A tryptophan on a loop near the C-terminus is the most distinctive residue of this binding site on the Mastadenovirus E1B protein (small T-antigen). The site also includes helical surfaces that mix hydrophobic and charged side chains. All structures and binding outcomes described here were predicted by computation rather than measured.

Target sequence: MEAWECLEDFSAVRNLLEQSSNSTSWFWRFLWGSSQAKLVCRIKEDYKWEFEELLKSCGELFDSLNLGHQALFQEKVIKTLDFSTPGRAAAAVAFLSFIKDKWSEETHLSGGYLLDFLAMHLWRAVVRHKNRLLLLSSVRPAIIPTEEQQQEEARRRRRQEQSPWNPRAGLDPRE

Starting 68-residue minibinder: LKKEMRALYMKIFKDFAREFVDNHFDPDDDDDVERLLELAYFFFPDDDDDDDDYDEVLAFIARLIRRR

Predicted structure:
Amino acid sequence: MEAWECLEDFSAVRNLLEQSSNSTSWFWRFLWGSSQAKLVCRIKEDYKWEFEELLKSCGELFDSLNLGHQALFQEKVIKTLDFSTPGRAAAAVAFLSFIKDKWSEETHLSGGYLLDFLAMHLWRAVVRHKNRLLLLSSVRPAIIPTEEQQQEEARRRRRQEQSPWNPRAGLDPRE
Amino acid sequence: LKKEMRALYMKIFKDFAREFVDNHFDPDDDDDVERLLELAYFFFPDDDDDDDDYDEVLAFIARLIRRR
């Protein structure tokens, strides 16, 4: 399974970031939050220290962003995001949600601008990743995979779709 | 930064795996073993270029199951 399919839709990306934000009360996250928002919020809160250390290595990120300069953000933040698995995608969203919380403390820019900016760049990164996979898939059909390789990929895809950690597969009653 | 993110994925996996083993896991239930492996695939695809991470994941799972 690719990164959460909802991340291909800009409105869904924006809602996920908003629902996982500290600017949104836990009451509204409880009422309106998806299972994806709950996972993102858990990762953000449980690994806050680790995200703080990552942010320190980004240099003067917020000074740069407040001036409208995106180079540091693209190089240090966007390039490190990994959407190859649902768990890595969740961690990527959590990191950006953490950045939104911290940036809001160091800017006079509106909360709506911060949300739109981060959602746009997250969405573009997901679309870029998906398009890269589609391009590789087009090149790969010229190489005829063995029956074993085809069966292996189908098994892997089924496992990801049926995973209790995947919101779409969260129908497992034992979880 | 990429190195630190990989360390974070491993830490998150280990914490979630420990929670699952502590609260939900029956080592005699093949479905629970499969769910633990699926948690591993949630963070670490089995065709990833970095085999060191995958080996560490499998060793950690084996250690958790043996400790039970």

Each step mutated the best design so far, called the current lead. Mutated residues always belong to the binder.

## Step 1: Positions 4, 12, 38 and 41

With Glu4 to Gln, Ile12 to Met, Glu38 to Asp and Tyr41 to Arg, predicted binding came out stronger than for the starting design. In the first helix, Gln4 stayed against target Leu54 and added a hydrogen bond to Ser57. Ile12 had reached only target Tyr47, whereas the longer, flexible Met also met Ile43 and Ala91.

In the second helix, Asp38 gave up contact with target Arg159 and Ser163, and position 41 still only grazed Thr85. The first-helix gains plausibly outweighed this and other losses, though no mutation was isolated. All four were carried forward.

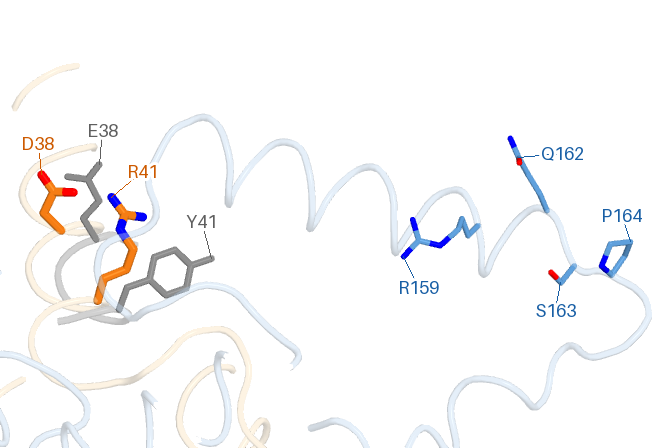
Glu38 to Asp and Tyr41 to Arg near target Arg159 and Ser163, with old side chains gray, new ones orange and target residues blue. The close-ups each come from a single predicted structure, whose polar contacts are dashed; the text follows the consensus of the predictions, so the two can differ.

## Step 2: Position 68

Relative to the current lead, Arg68 to Gln made the design a better predicted binder. Neither side chain at the C-terminus touched the target steadily, so the contacts did not explain the gain. Gln68 was kept.

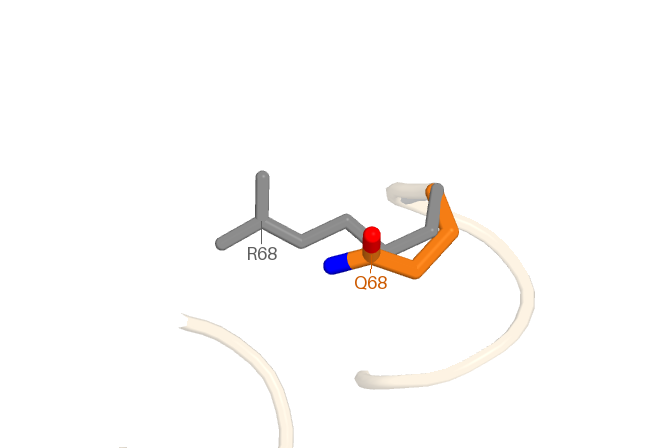
Arg68 to Gln, with the old binder overlaid on the new pose and no target residue close enough to draw.

## Step 3: Position 39

Leu39 to Phe was strongly unfavorable for predicted binding. Leu39, in the second helix, had rested against target Trp165. Phe lost that contact, and binder Phe20 also parted from target Pro164 and Trp165. The rigid ring probably fitted poorly beside this loop, and Leu39 stayed.

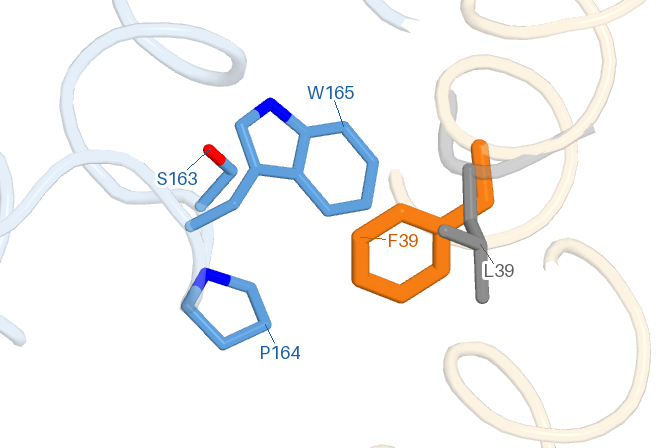
Leu39 to Phe beside target Pro164 and Trp165.

## Step 4: Positions 6, 9, 42 and 43

In this binder, Arg6 to Pro, Tyr9 to Phe, Phe42 to Arg and Phe43 to Trp sharply reduced predicted binding. Arg42 preserved backbone hydrogen bonds to target Thr85 and Gly87 but lost the ring's packing on Pro86, Gly87 and Trp165. Trp43 kept its predecessor's contacts, and Phe9 added target Asp82.

Pro6 removed a like-charge approach to target Arg88, but proline may have distorted the first helix. The pose shifted, binder Phe20 left the tryptophan loop, and the set was discarded.

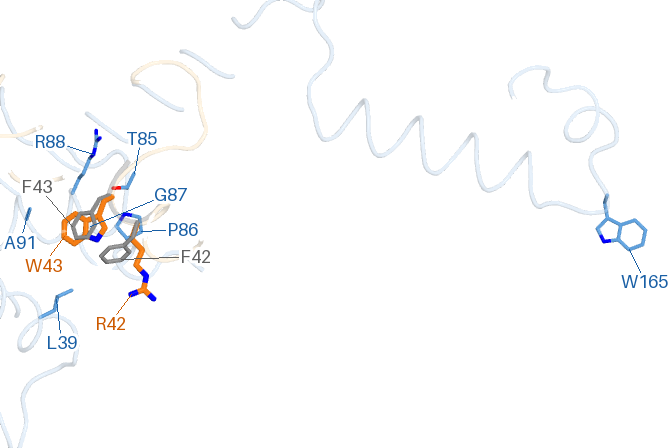
Phe42 to Arg and Phe43 to Trp near target Thr85, Pro86, Gly87, Arg88 and Trp165.

## Step 5: Positions 9, 35, 39 and 45

Tyr9 to Trp, Arg35 to Lys, Leu39 to Tyr and Pro45 to Leu seemed to leave predicted affinity lower. Trp9 traded target Ala91 for Asp82, Lys35 lost a hydrogen bond to Gln162, and Leu45 lost Arg88. Like Phe before it, Tyr39 failed to hold target Trp165 while binder Phe20 came away too, again suggesting that a ring did not suit position 39. None was kept.

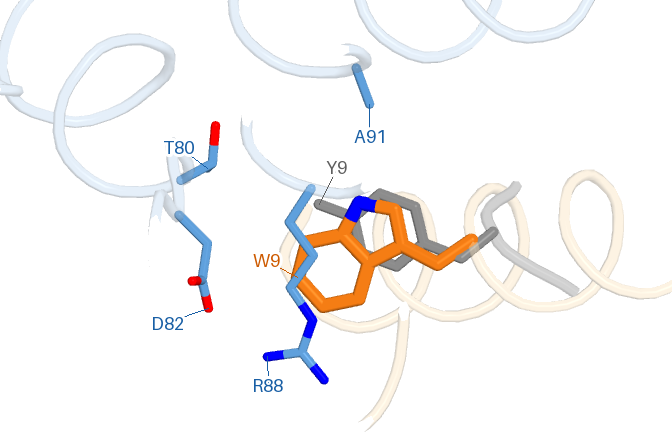
Tyr9 to Trp near target Asp82, Arg88 and Ala91.

## Step 6: Positions 24, 35, 49 and 57

With His24 to Glu, Arg35 to Thr, Asp49 to Met and Val57 to Ala, modelled binding came out stronger. Position 35 exchanged its hydrogen bond to target Gln162 for packing on Trp165, and binder Arg6 no longer lay close to target Arg88. The other new side chains made no steady contact. A compact threonine may have suited the tryptophan's surface, but the gain belonged to the set, which entered the current lead.

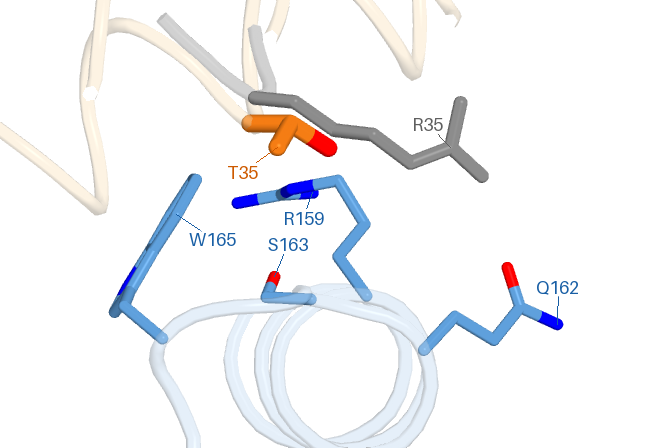
Arg35 to Thr near target Gln162 and Trp165.

## Step 7: Positions 8, 15, 20 and 31

Leu8 to Val, Asp15 to Met, Phe20 to Tyr and Asp31 to Tyr made the design a far poorer predicted binder. It could not be placed reliably, so the new contacts were unknown. Leu8 had nestled against target Tyr47, Glu50 and Phe51, Asp15 had hydrogen-bonded to Tyr47, and Phe20 had touched Pro164. Shortening one Tyr47 partner while making the other nonpolar may have loosened the first helix. The set was dropped.

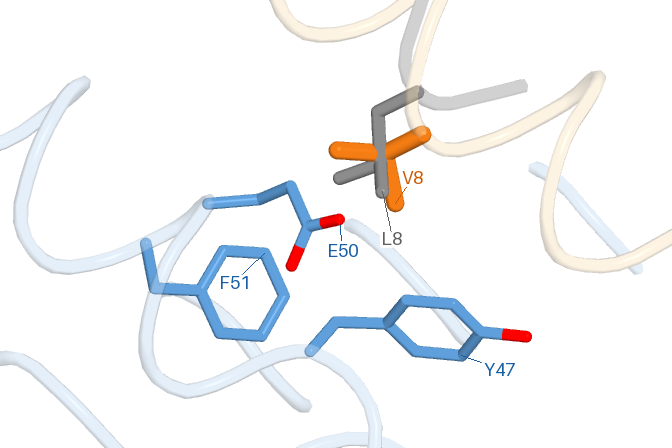
Leu8 to Val beside target Tyr47, Glu50 and Phe51.

## Step 8: Positions 12, 43, 45 and 66

Together, Met12 to Ile, Phe43 to Trp, Pro45 to Gly and Arg66 to Ala were about neutral for predicted binding. Ile12 surrendered target Ile43 and Ala91, but in a shifted pose the larger Trp43 reached both, perhaps compensating. Gly45 only brushed target Thr85, and position 66 remained out of contact. The current lead stood.

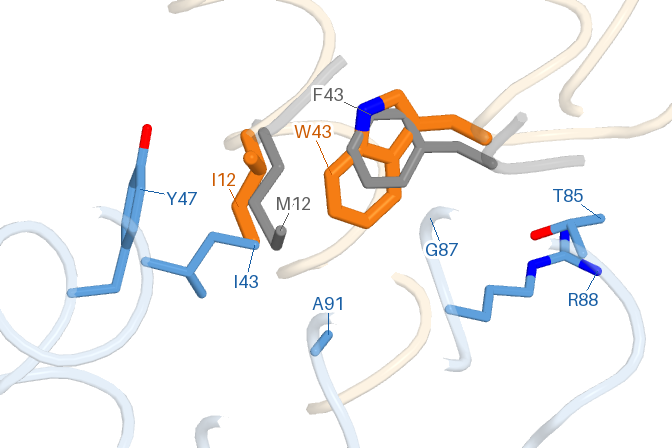
Phe43 to Trp and Met12 to Ile around target Ile43, Tyr47 and Ala91.

## Step 9: Position 42

On its own, Phe42 to Arg reduced predicted binding. Arg kept the backbone hydrogen bonds, touched target Trp165 and gained a hydrogen bond to Ser163, yet no longer packed on Pro86 and Gly87. A flat, nonpolar ring apparently covered this surface better than a charged chain, and Phe42 remained.

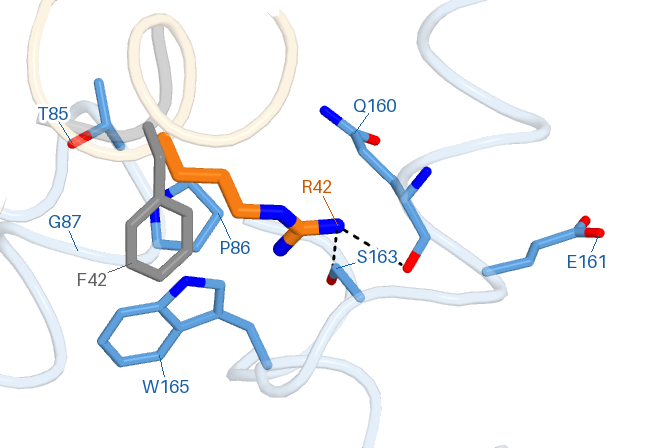
Phe42 to Arg among target Pro86, Gly87, Ser163 and Trp165.

## Step 10: Position 66

Arg66 to Ala appeared to leave computed affinity about where it was. This third-helix position made no steady target contact with either side chain, and the mutation was not adopted.

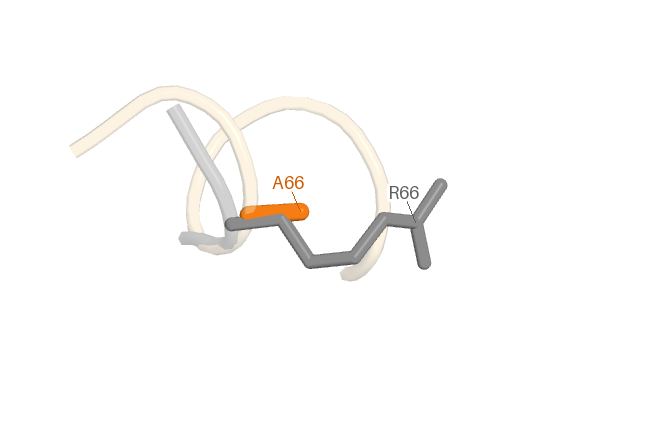
Arg66 to Ala, with no target residue near enough to be shown.

## Step 11: Positions 8, 19, 41 and 42

With Leu8 to Asn, Glu19 to Arg, Arg41 to Met and Phe42 to Leu, predicted binding came out far weaker. No reliable pose emerged. The set made the hydrophobic position 8 polar, removed the ring at 42, and put a like charge where Glu19 had formed a salt bridge with target Arg42. Any of these could have contributed, and none was kept.

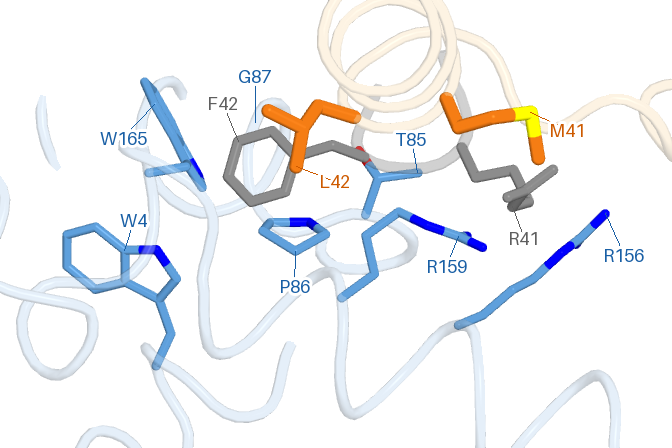
Phe42 to Leu and Arg41 to Met near target Thr85, Pro86, Gly87 and Trp165.

## Step 12: Positions 4, 15, 20 and 38

Relative to the current lead, Gln4 to Lys, Asp15 to Val, Phe20 to Trp and Asp38 to Thr gave a much poorer predicted binder. Lys4 preserved its predecessor's contacts, but Val15 could not hydrogen-bond to target Tyr47 and Trp20 lost Pro164. Thr38 lacked the salt bridge that Asp38 had by then formed with target Arg159. These losses probably outweighed a new salt bridge between binder Lys11 and target Glu50, and the set was rejected.

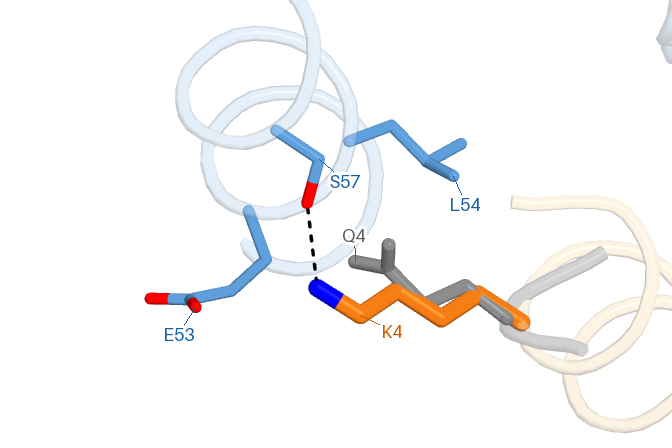
Gln4 to Lys near target Leu54 and Ser57.

## Step 13: Positions 11, 12, 16 and 35

Lys11 to Val, Met12 to Val, Phe16 to Glu and Thr35 to Trp were highly unfavorable for modelled binding. The short valines reached only target Tyr47, abandoning Glu50, Ile43 and Ala91. Glu16 formed a salt bridge with target Arg42 and touched Trp165 but lost Leu39, while Trp35 spread along the tryptophan loop. The new contacts seemingly could not replace the first helix's lost packing, so the current lead stood.

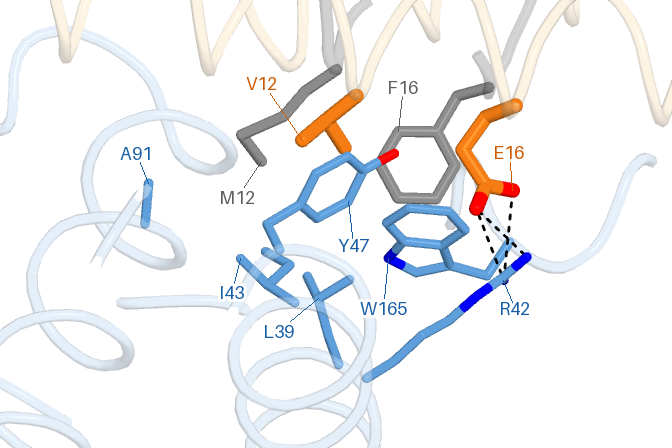
Phe16 to Glu and Met12 to Val near target Leu39, Arg42, Ile43 and Tyr47.

## Step 14: Position 31

In this binder, Asp31 to Glu did not appreciably alter predicted binding. The longer acid turned a glancing contact with target Arg159 into a salt bridge. However, binder Glu34 and Arg41 came near like charges on target Glu152 and Arg156, possibly cancelling the benefit. Asp31 was retained.

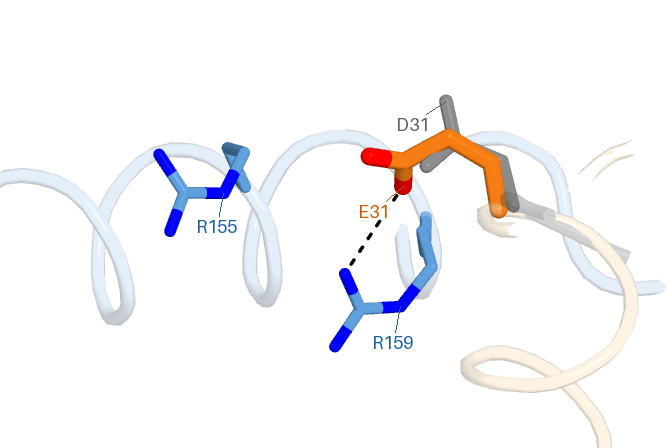
Asp31 to Glu near target Arg155 and Arg159.

## Step 15: Position 44

Phe44 to Tyr appeared to leave predicted affinity lower. Both rings at this loop position only skimmed target Thr85 and Arg88, so the contacts offered no clear explanation. Phe44 stayed.

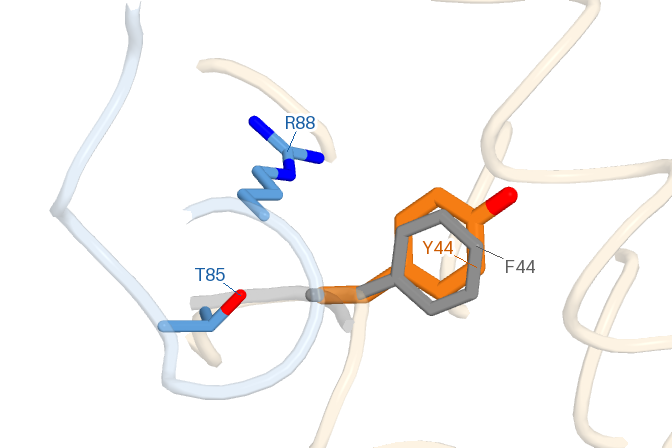
Phe44 to Tyr beside target Thr85 and Arg88.

## The final design and its interface

The best design carried the mutations of steps 1, 2 and 6. It was predicted to bind far better than the starting design, with a confidently modelled interface.

Final sequence: LKKQMRALYMKMFKDFAREFVDNEFDPDDDDDVETLLDLARFFFPDDDMDDDDYDEALAFIARLIRRQ

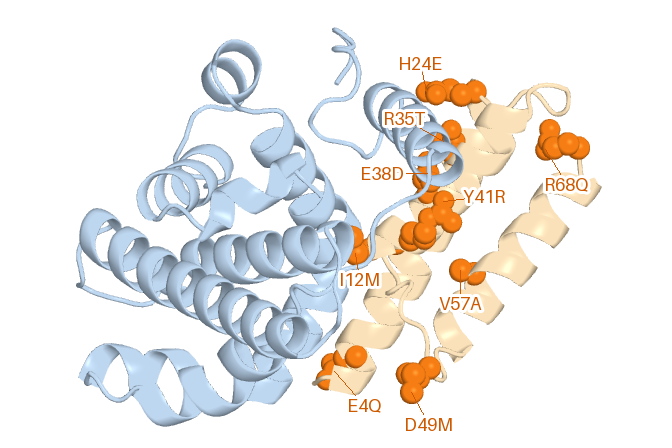
The final complex, with the target pale blue, the binder pale orange and side chains that differ from the start as orange spheres.

The predictions favored a first helix with well-fitting hydrophobic side chains: Leu8 on target Tyr47 and Phe51, Met12 reaching Ile43 and Ala91, and Phe16 on Leu39. Polar partners flanked them, with binder Gln4, Asp15 and Glu19 meeting target Ser57, Tyr47 and Arg42, respectively. Support for these came from contacts and grouped mutations.

Single mutations spoke more directly for the second helix, favoring aliphatic Leu39 against target Trp165 and aromatic Phe42 over Pro86 and Gly87. Nearby, binder Thr35 touched the tryptophan, Phe20 met Pro164, the backbone at 42 and 43 hydrogen-bonded to the target, and acids at 34 and 38 paired with Arg159.

The predictions argued against a ring at 39, arginine at 42 and tyrosine at 44, and more tentatively against shortening the first helix's hydrophobic side chains or removing the acids at 15, 19 and 38. Added hydrogen bonds and salt bridges did not rescue designs that gave up nonpolar packing.